The target is a polyketide cyclase from an Acidimicrobiaceae bacterium.

Target sequence: MTEFATMPTPASRSELESTFFEFARRANEAAQTGDWSDWSDMFTDDAHYVEPTYGDFTGRDAIYDWMSKTMASSPGSEMVAFPVHWHIIDQDQGVVVARFGNRLADPGDGSIHEPWNLAILKWGGDGQWASEEDVYDAGLFARTIASWSTIRDELR

Starting minibinder: MEDWTSQDLLERFFELFFEYLRAENQGDKEEMEKVKKEMIEVLEEAEKRGFERVVRIIKSYLGI

Backbone model:
């Protein structure tokens, strides 16, 4: 089989941008509902997900199962929003790089606790991603969750 | 851990918590046991030092 048989249809910049914002919208909706099915539908059937803590997941079903489980317990379950801080589109490579906040629930004093990750999204055609690679500093997450936990416990 | 504040211990606990998750994903049972022991050591230090808030938070995450 030639490499051409596996290449996705090229995307316009407009397609990349609209797909990215829909993806972000679905992630933020899932943070509120706990239902990650619509979000996972934005991955191709054979998509590849690279996560620095949880490892690699191959296939939309594996990505869905992992995300659903991870976000069902602390600390994932404490995250109420995933704001987009910024994004970069490389149309020629079909890639979007975005910085997402991971906003923890208000611990009770109105303070904002929002460690961030980069997401590297590769176009898979038909409004879907062929892959996502997340990049973040686990130490930042640990320090932020510790600070947040202390404040929440103090206010209980 | 001699000069660690209560917050330093809590931060260390969460660092180990993420290490445990990574080891679990890798199926590395030897590393999981090692990291779990380290998490317990952080709890024990917090208990020894009388850091009641840190002890309470750690126990909540460990389910004890």
């Amino acid at each position: 089989m030639t490499e051409f048989a596996t290449m996705p249809t090229p995307a316009s910049r407009s397609e990349l941008e609209s797909t990215f914002f829909e993806f972000a919208r679905r992630a933020n909706e899932a943070a509120q509902t706990g239902d990650w099915s619509d979000w996972s539908d934005m991955f191709t059937d054979d998509a590849h997900y690279v996560e620095p803590t949880y490892g690699d997941f191959t296939g939309r079903d594996a990505i869905y199962d992992w995300m659903s489980k991870t976000m069902a317990s602390s600390p994932g379950s404490e995250m109420v929003a995933f704001p987009v801080h910024w994004h970069i589109i490389d149309q020629d490579q079909g890639v979007v790089v975005a910085r997402f906040g991971n906003r923890l629930a208000d611990p009770g004093d109105g303070s904002i606790h929002e460690p961030w990750n980069l997401a590297i999204l590769k176009w898979g055609g038909d409004g879907q991603w062929a892959s996502e690679e997340d990049v973040y500093d686990a130490g930042l997450f640990a320090r932020t969750i510790a600070s947040w936990s202390t404040i929440r416990d103090e206010l209980r | 851990m001699e000069d660690w504040t209560s917050q330093d211990l809590l931060e260390r606990f969460f660092e180990l918590f993420f290490e445990y998750l990574r080891a679990e994903n890798q199926g590395d049972k030897e590393e999981m046991e090692k990291v779990k022991k380290e998490m317990i050591e952080v709890l024990e230090e917090a208990e020894k030092r009388g850091f009641e808030r840190v002890v309470r938070i750690i126990k909540s995450y460990l389910g004890i």

All structures and outcomes here are computed predictions, untested by experiment.

Is F18→M/R56→L an upgrade on the starting design, our first reference? Binder F18 rests against target P75, F141, A142 and I145, and binder R56 forms a salt bridge with target D153.

Prediction: No, a downgrade. The mutant cannot be placed reliably on the target. Leucine cannot form the salt bridge and methionine lacks the broad ring, so either loss may matter.

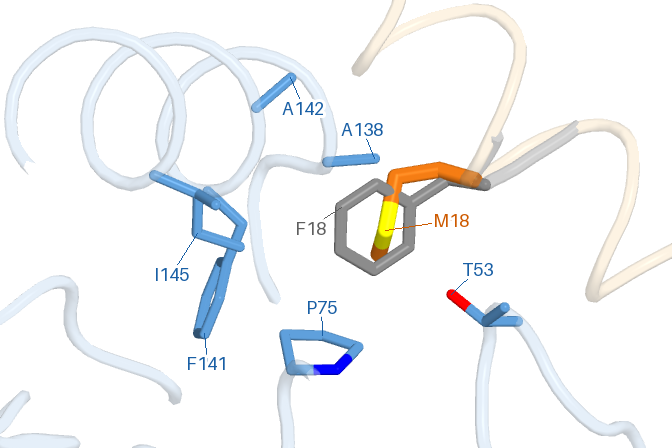
F18→M (old side chain gray, new orange) with target T53, P75, A138, F141, A142 and I145 (blue). The close-ups each come from a single predicted structure, whose polar contacts are dashed; the text goes by what most predictions agree on, which may be fewer bonds.

With R56→S/I57→Q, does the binder hold on any differently? Binder R56 pairs with target D153, while binder I57 lies against target S149 and D153.

Prediction: Yes, it loses much of its hold. No dependable pose emerges. Removing a charge and a hydrophobic side chain together probably loosens the binder's third helix from the target.

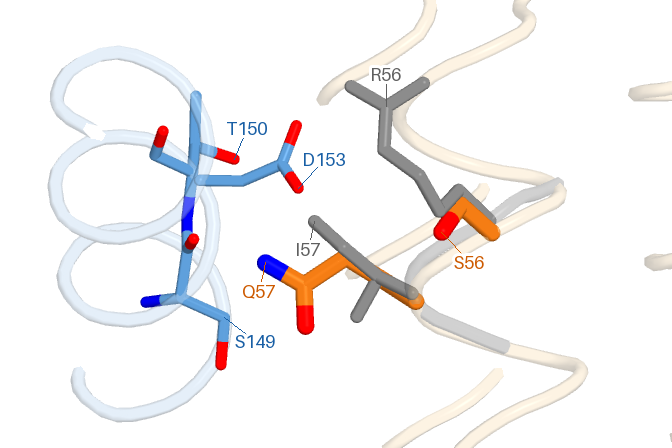
R56→S/I57→Q overlaid on the reference pose, with target S149, T150 and D153.

Could you tell me whether E11→A/R53→T improves predicted affinity? Binder E11 touches target R143. Binder R53 lies along target T150, D153 and E154, forming salt bridges with both acids.

Prediction: Yes, affinity improves greatly, and this mutant becomes the reference. A11 still meets target R143, and binder T53 touches target T150 and D153 without the salt bridges. Binder Q7 gains a hydrogen bond to the target's S147 backbone, and binder Y61 one to target S74, while binder F18 and N25 leave target F141 and Y54, respectively. Shorter side chains may let the helices settle better, though neither mutation can be credited alone.

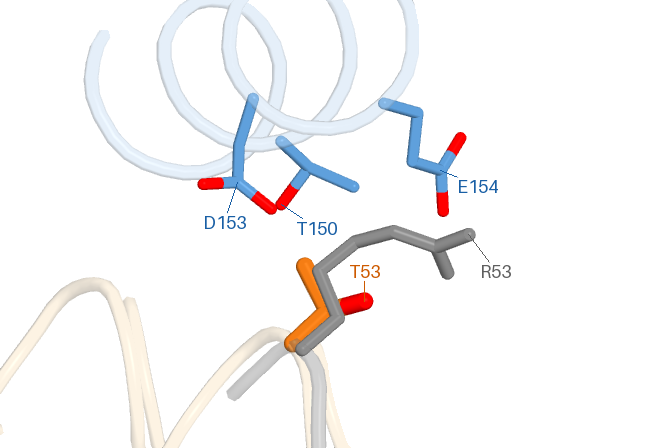
R53→T with target T150, D153 and E154.

Plainly, does N25→F/Y61→Q help or harm binding? Binder N25 sits against target F57, and binder Y61 touches and hydrogen-bonds to target S74.

Prediction: It harms binding severely, leaving no trustworthy pose. Glutamine may fall short of tyrosine's reach, and phenylalanine may be too bulky at position 25.

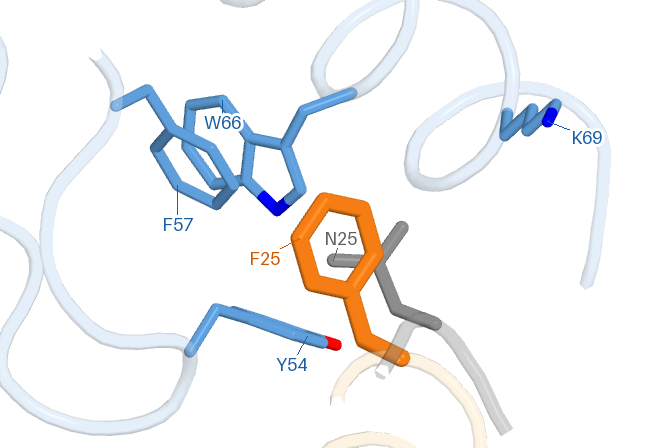
N25→F with target Y54, F57, W66 and K69.

Would Q7→H/Y61→M be an upgrade? Binder Q7 hydrogen-bonds to target T150 and the S147 backbone, and binder Y61 to target S74.

Prediction: No, a steep downgrade. H7 merely rests on target A146, and M61 only grazes target S74. Binder F17 and F18 also lose target P75 and I145, respectively. The missing hydrogen bonds probably help keep those rings seated in the reference.

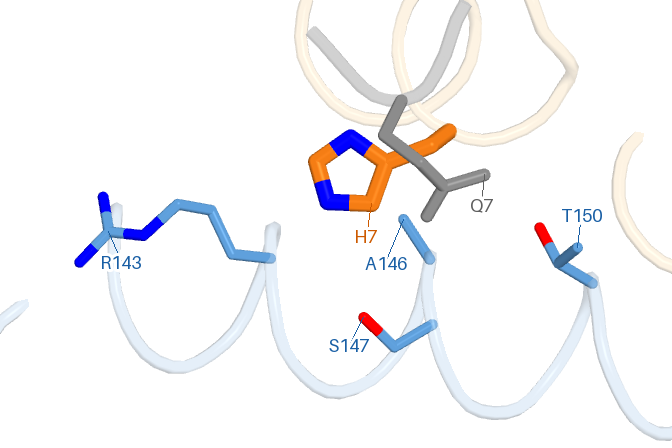
Q7→H with target R143, A146, S147 and T150.

If we swap in E15→F/E24→Y, does the binder's hold change? Binder E15 just brushes target G139 and A142, and binder E24 has no lasting target contact.

Prediction: Yes, it weakens sharply, and the pose becomes uncertain. Such sparse contacts do not explain the loss, though large rings may be poor substitutes for charges at the interface's edge.

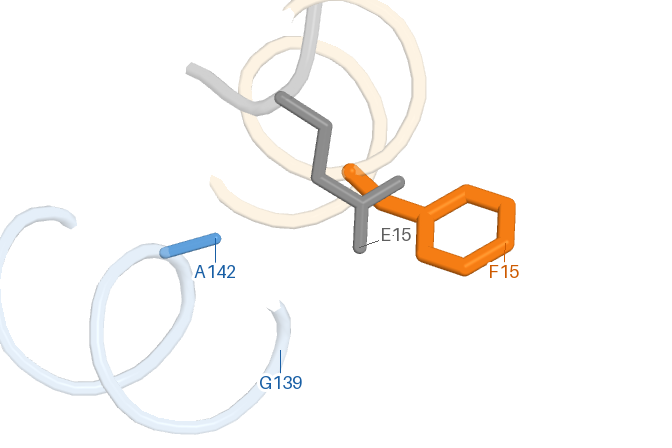
E15→F with target G139 and A142.

May I ask whether F14→I/R22→K improves modelled affinity? Binder F14 covers target A142, I145 and A146. Binder R22 leans on target T53 and hydrogen-bonds to its backbone.

Prediction: No, affinity drops. Both new residues keep those packing partners, and binder E15 now presses on target A142. However, K22 lacks the backbone bond, and binder Y61 loses its bond to target S74. The lost hydrogen bonds, or isoleucine's smaller surface, may be responsible.

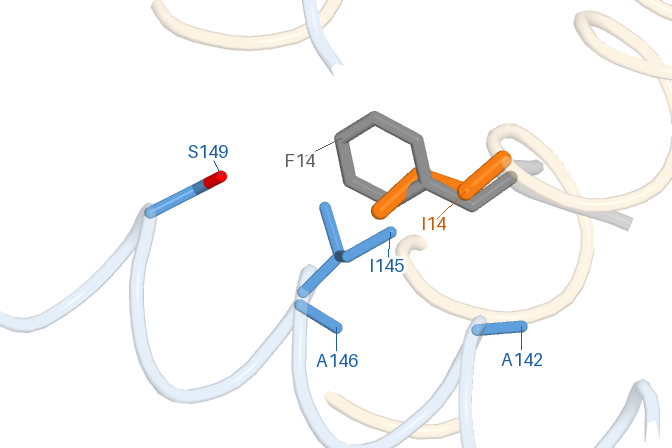
F14→I with target A142, I145, A146 and S149.

Does E15→L/N25→I help binding or harm it? Binder E15 skims target G139 and A142, while binder N25 contacts target F57.

Prediction: It does great harm, with no clear placement on the target. Isoleucine branches close to the backbone and may fit poorly where asparagine sits, but the lost charge at position 15 could also contribute.

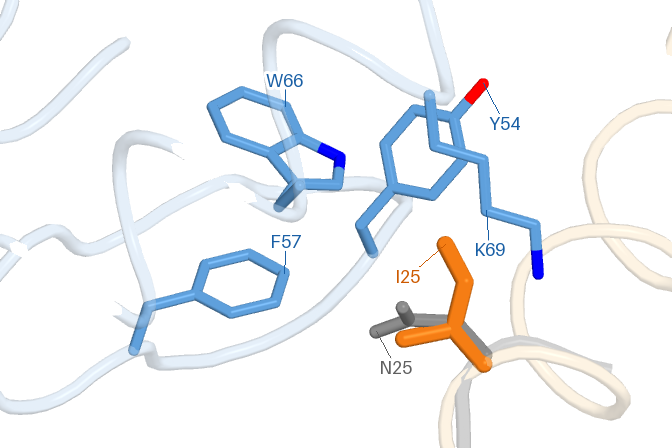
N25→I overlaid on the reference pose, with target Y54, F57, W66 and K69.

Is A11→E/N25→I an upgrade? Binder A11, which returns to its starting identity, touches target R143, and binder N25 touches target F57.

Prediction: No, a major downgrade, without a reliable pose. Glutamate could in principle pair with arginine, yet it brings no rescue here. Suspicion falls on the isoleucine shared with the previous mutant, although neither mutant isolates it.

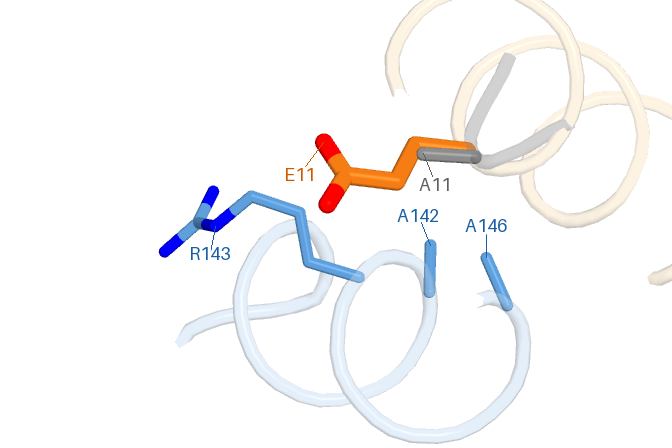
A11→E overlaid on the reference pose, with target A142, R143 and A146.

Does the binder grip any differently with F14→S/R22→W? Binder F14 lies over target A142, I145 and A146, and binder R22 bonds to the backbone of target T53.

Prediction: Yes, its grip is far weaker, and no convincing pose is found. Serine probably leaves the hydrophobic patch uncovered, while rigid tryptophan may be unable to reproduce arginine's backbone bond.

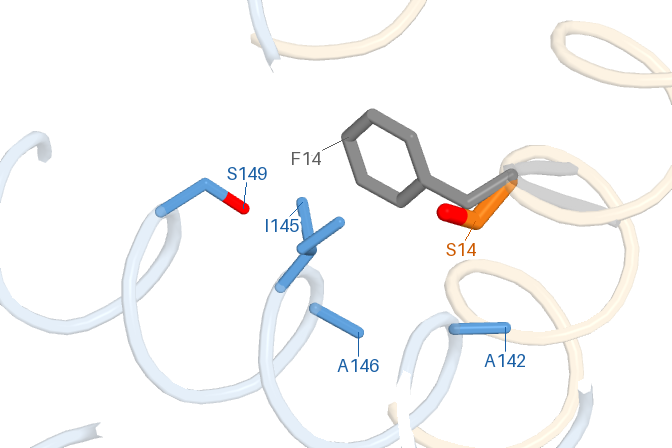
F14→S overlaid on the reference pose, with target A142, I145, A146 and S149.

Would you tell me whether F18→K/N25→L raises expected affinity? Binder F18 nestles among target T53, P75 and I145, and binder N25 meets target F57.

Prediction: No, affinity falls steeply, and the binder's position is unresolved. Burying lysine's charge in a largely nonpolar site is probably costly, and leucine may add to the damage.

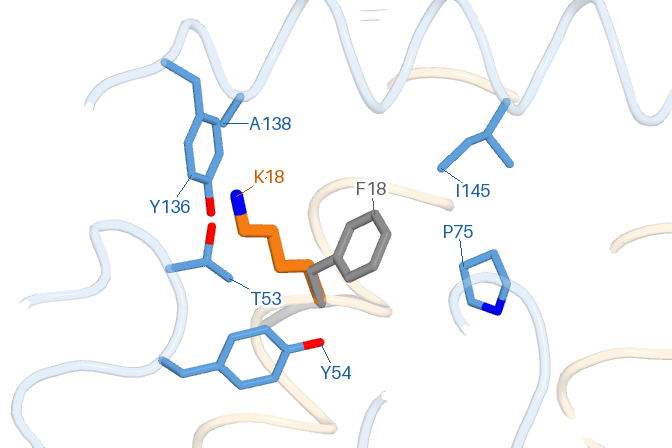
F18→K overlaid on the reference pose, with target T53, Y54, P75, Y136, A138 and I145.

Put simply, does R22→H/Q26→F help or harm binding? Binder R22 touches target T53 and bonds to its backbone, while binder Q26 has no consistent target partner.

Prediction: Neither, really, so the reference stays. H22 bonds to the backbones of target T53 and Y54 and rests on the latter. F26 reaches target G55 and F57, and binder T53 gains a hydrogen bond to target E154. Histidine seems able to take over arginine's role, but the extra contacts bring no clear gain.

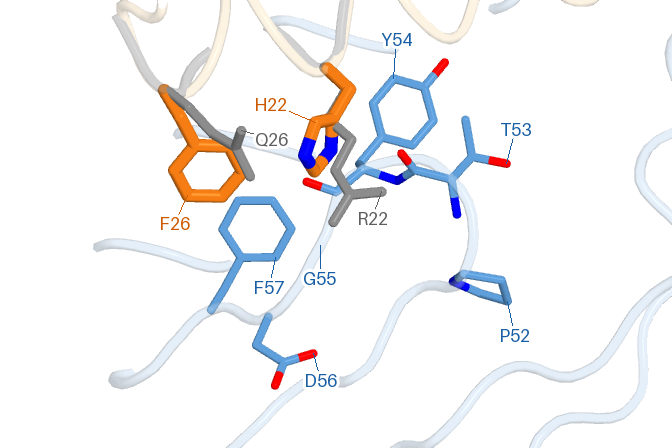
R22→H/Q26→F with target P52, T53, Y54, G55, D56 and F57.

Does F17→V/Y61→S count as an upgrade? Binder F17 lies on target P75, and binder Y61 hydrogen-bonds to the neighbouring target S74.

Prediction: No, a large downgrade, with no credible pose. Both replacements are much shorter than the rings they replace and probably cannot reach this target loop.

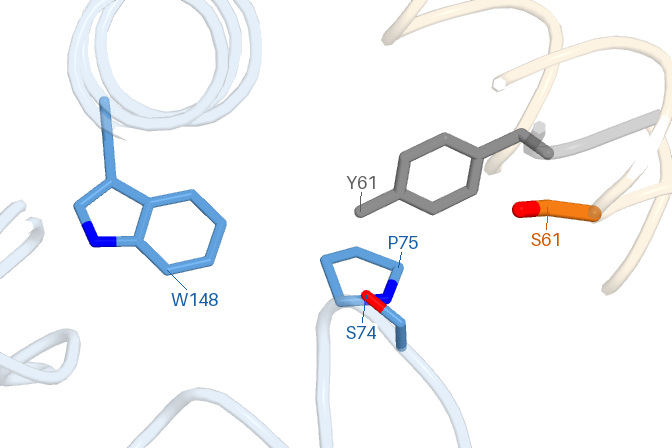
Y61→S overlaid on the reference pose, with target S74, P75 and W148.

If we introduce L21→F/R22→V, does the binder hold on differently? Binder L21 contacts target Y54, and binder R22 bonds to the backbone of target T53.

Prediction: Yes, it holds far less well and takes up no well-defined position. Valine's side chain cannot donate a hydrogen bond, and phenylalanine may crowd the target loop.

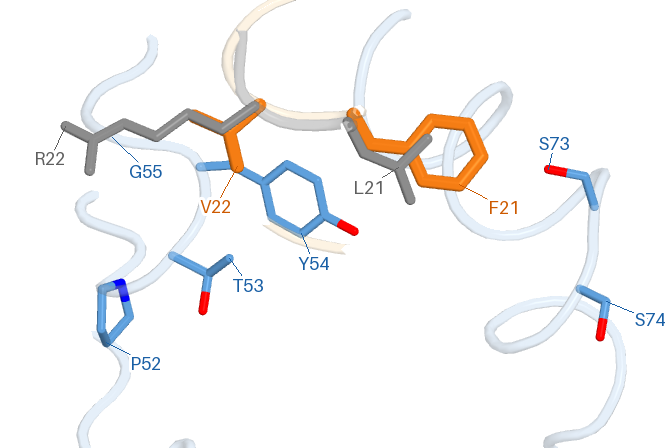
L21→F/R22→V overlaid on the reference pose, with target P52, T53, Y54, G55, S73 and S74.

Could you say whether L21→Q/E24→D improves computed affinity? Binder L21 rests against target Y54, while binder E24 makes no persistent contact with the target.

Prediction: Yes, affinity improves, and this mutant becomes the reference. Q21 keeps the contact with target Y54, D24 forms a salt bridge with target K69, and binder T53 gains a hydrogen bond to target E154. The shorter acid may position its charge better, and glutamine may suit a partly exposed site, but their contributions cannot be separated.

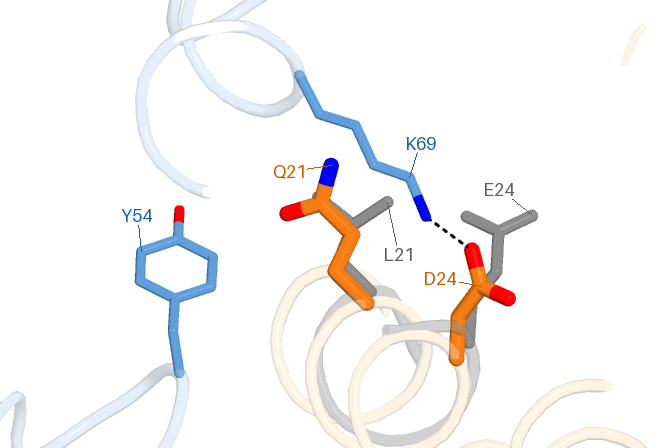
L21→Q/E24→D with target Y54 and K69.

In plain terms, does F18→W/N25→L help or harm binding? Binder F18 now touches target T53, Y54, P75 and I145, and binder N25 touches target F57.

Prediction: It harms binding greatly, and the binder shifts. W18 sits on target I145, A146 and S149, while L25 only brushes target T150. Binder Q21, R22 and T53 lose contacts with target Y54, P52 and T150, respectively. Tryptophan may be too large for phenylalanine's site, though leucine could share the blame.

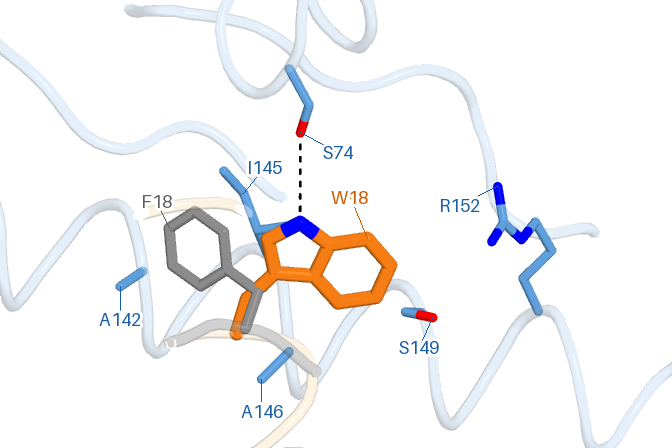
F18→W, with the reference overlaid on the new pose, near target S74, A142, I145, A146, S149 and R152.

Is E33→A/Y61→Q an upgrade? Binder E33, on the second helix, has no regular target contact, while binder Y61 touches and hydrogen-bonds to target S74.

Prediction: No, a severe downgrade. Neither new residue steadily engages the target, and the binder moves. Some new contacts form, but binder Q7 loses both hydrogen bonds and binder F18 leaves target P75. Losing tyrosine is the likelier cause, since position 33 lies outside the interface.

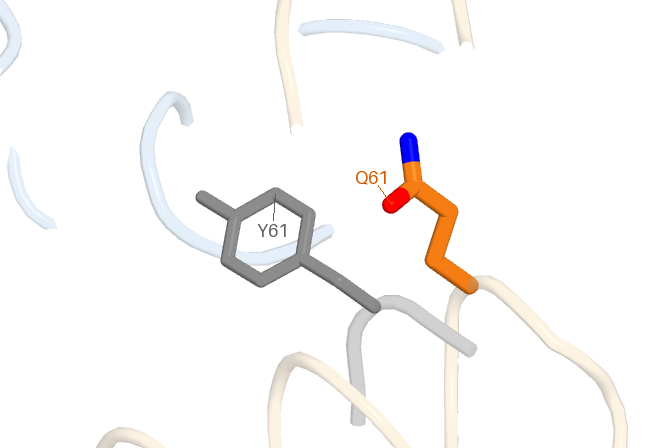
Y61→Q, with the reference overlaid on the new pose and no target residue near enough to draw.

With Q7→F/I57→Y swapped in, does the binder's hold change? Binder Q7 hydrogen-bonds to target T150 and the S147 backbone, and binder I57 sits against target S149 and D153.

Prediction: Yes, much of the hold is lost, and no reliable pose remains. Phenylalanine cannot make glutamine's hydrogen bonds, and tyrosine may be too bulky against the target helix.

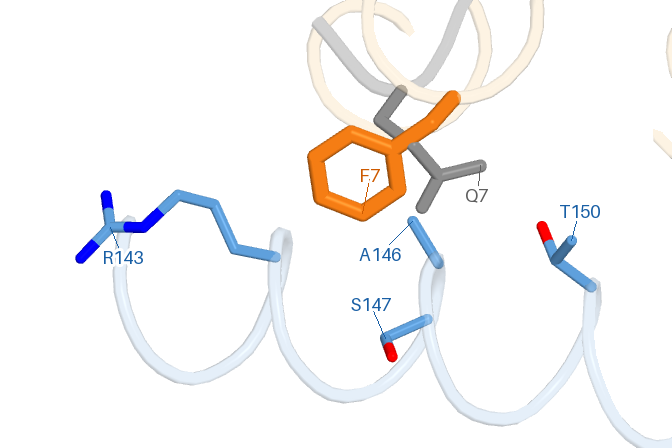
Q7→F with target R143, A146, S147 and T150.

The best design overall carries E11→A/L21→Q/E24→D/R53→T and is predicted to bind far better than the start, with a confidently modelled interface.

Final sequence: MEDWTSQDLLARFFELFFEYQRADNQGDKEEMEKVKKEMIEVLEEAEKRGFETVVRIIKSYLGI

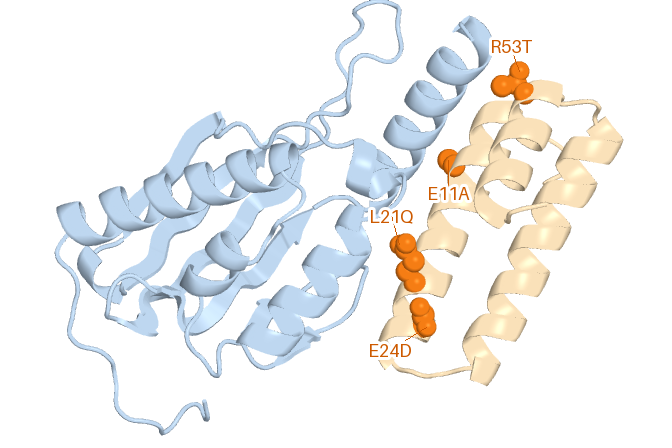
The final complex, with the target pale blue, the binder pale orange and side chains that differ from the start as orange spheres.

Because the mutations come in pairs, preferences at single positions are inferences. The predictions favor an aromatic centre on the binder's first helix: F14 over target A142, I145 and A146, F17 on target P75, and F18 between target T53, Y54, P75 and I145. Binder L10 and I57 extend the packing along the target helix.

Around that centre, they favor well-placed polar groups: binder Q7 bonding to target S147 and T150, binder Y61 to target S74, and a donor such as arginine or histidine at binder position 22 to the target backbone around T53. Binder D24 and R56 complement the charges of target K69 and D153, while binder Q21 and N25 lie against target Y54 and F57. Small residues at binder positions 11 and 53 are favored as a pair, even at the cost of salt bridges.

The predictions argue against shrinking, enlarging or charging the central rings, replacing binder Q7 or Y61, and putting hydrophobic side chains at binder positions 15 or 25.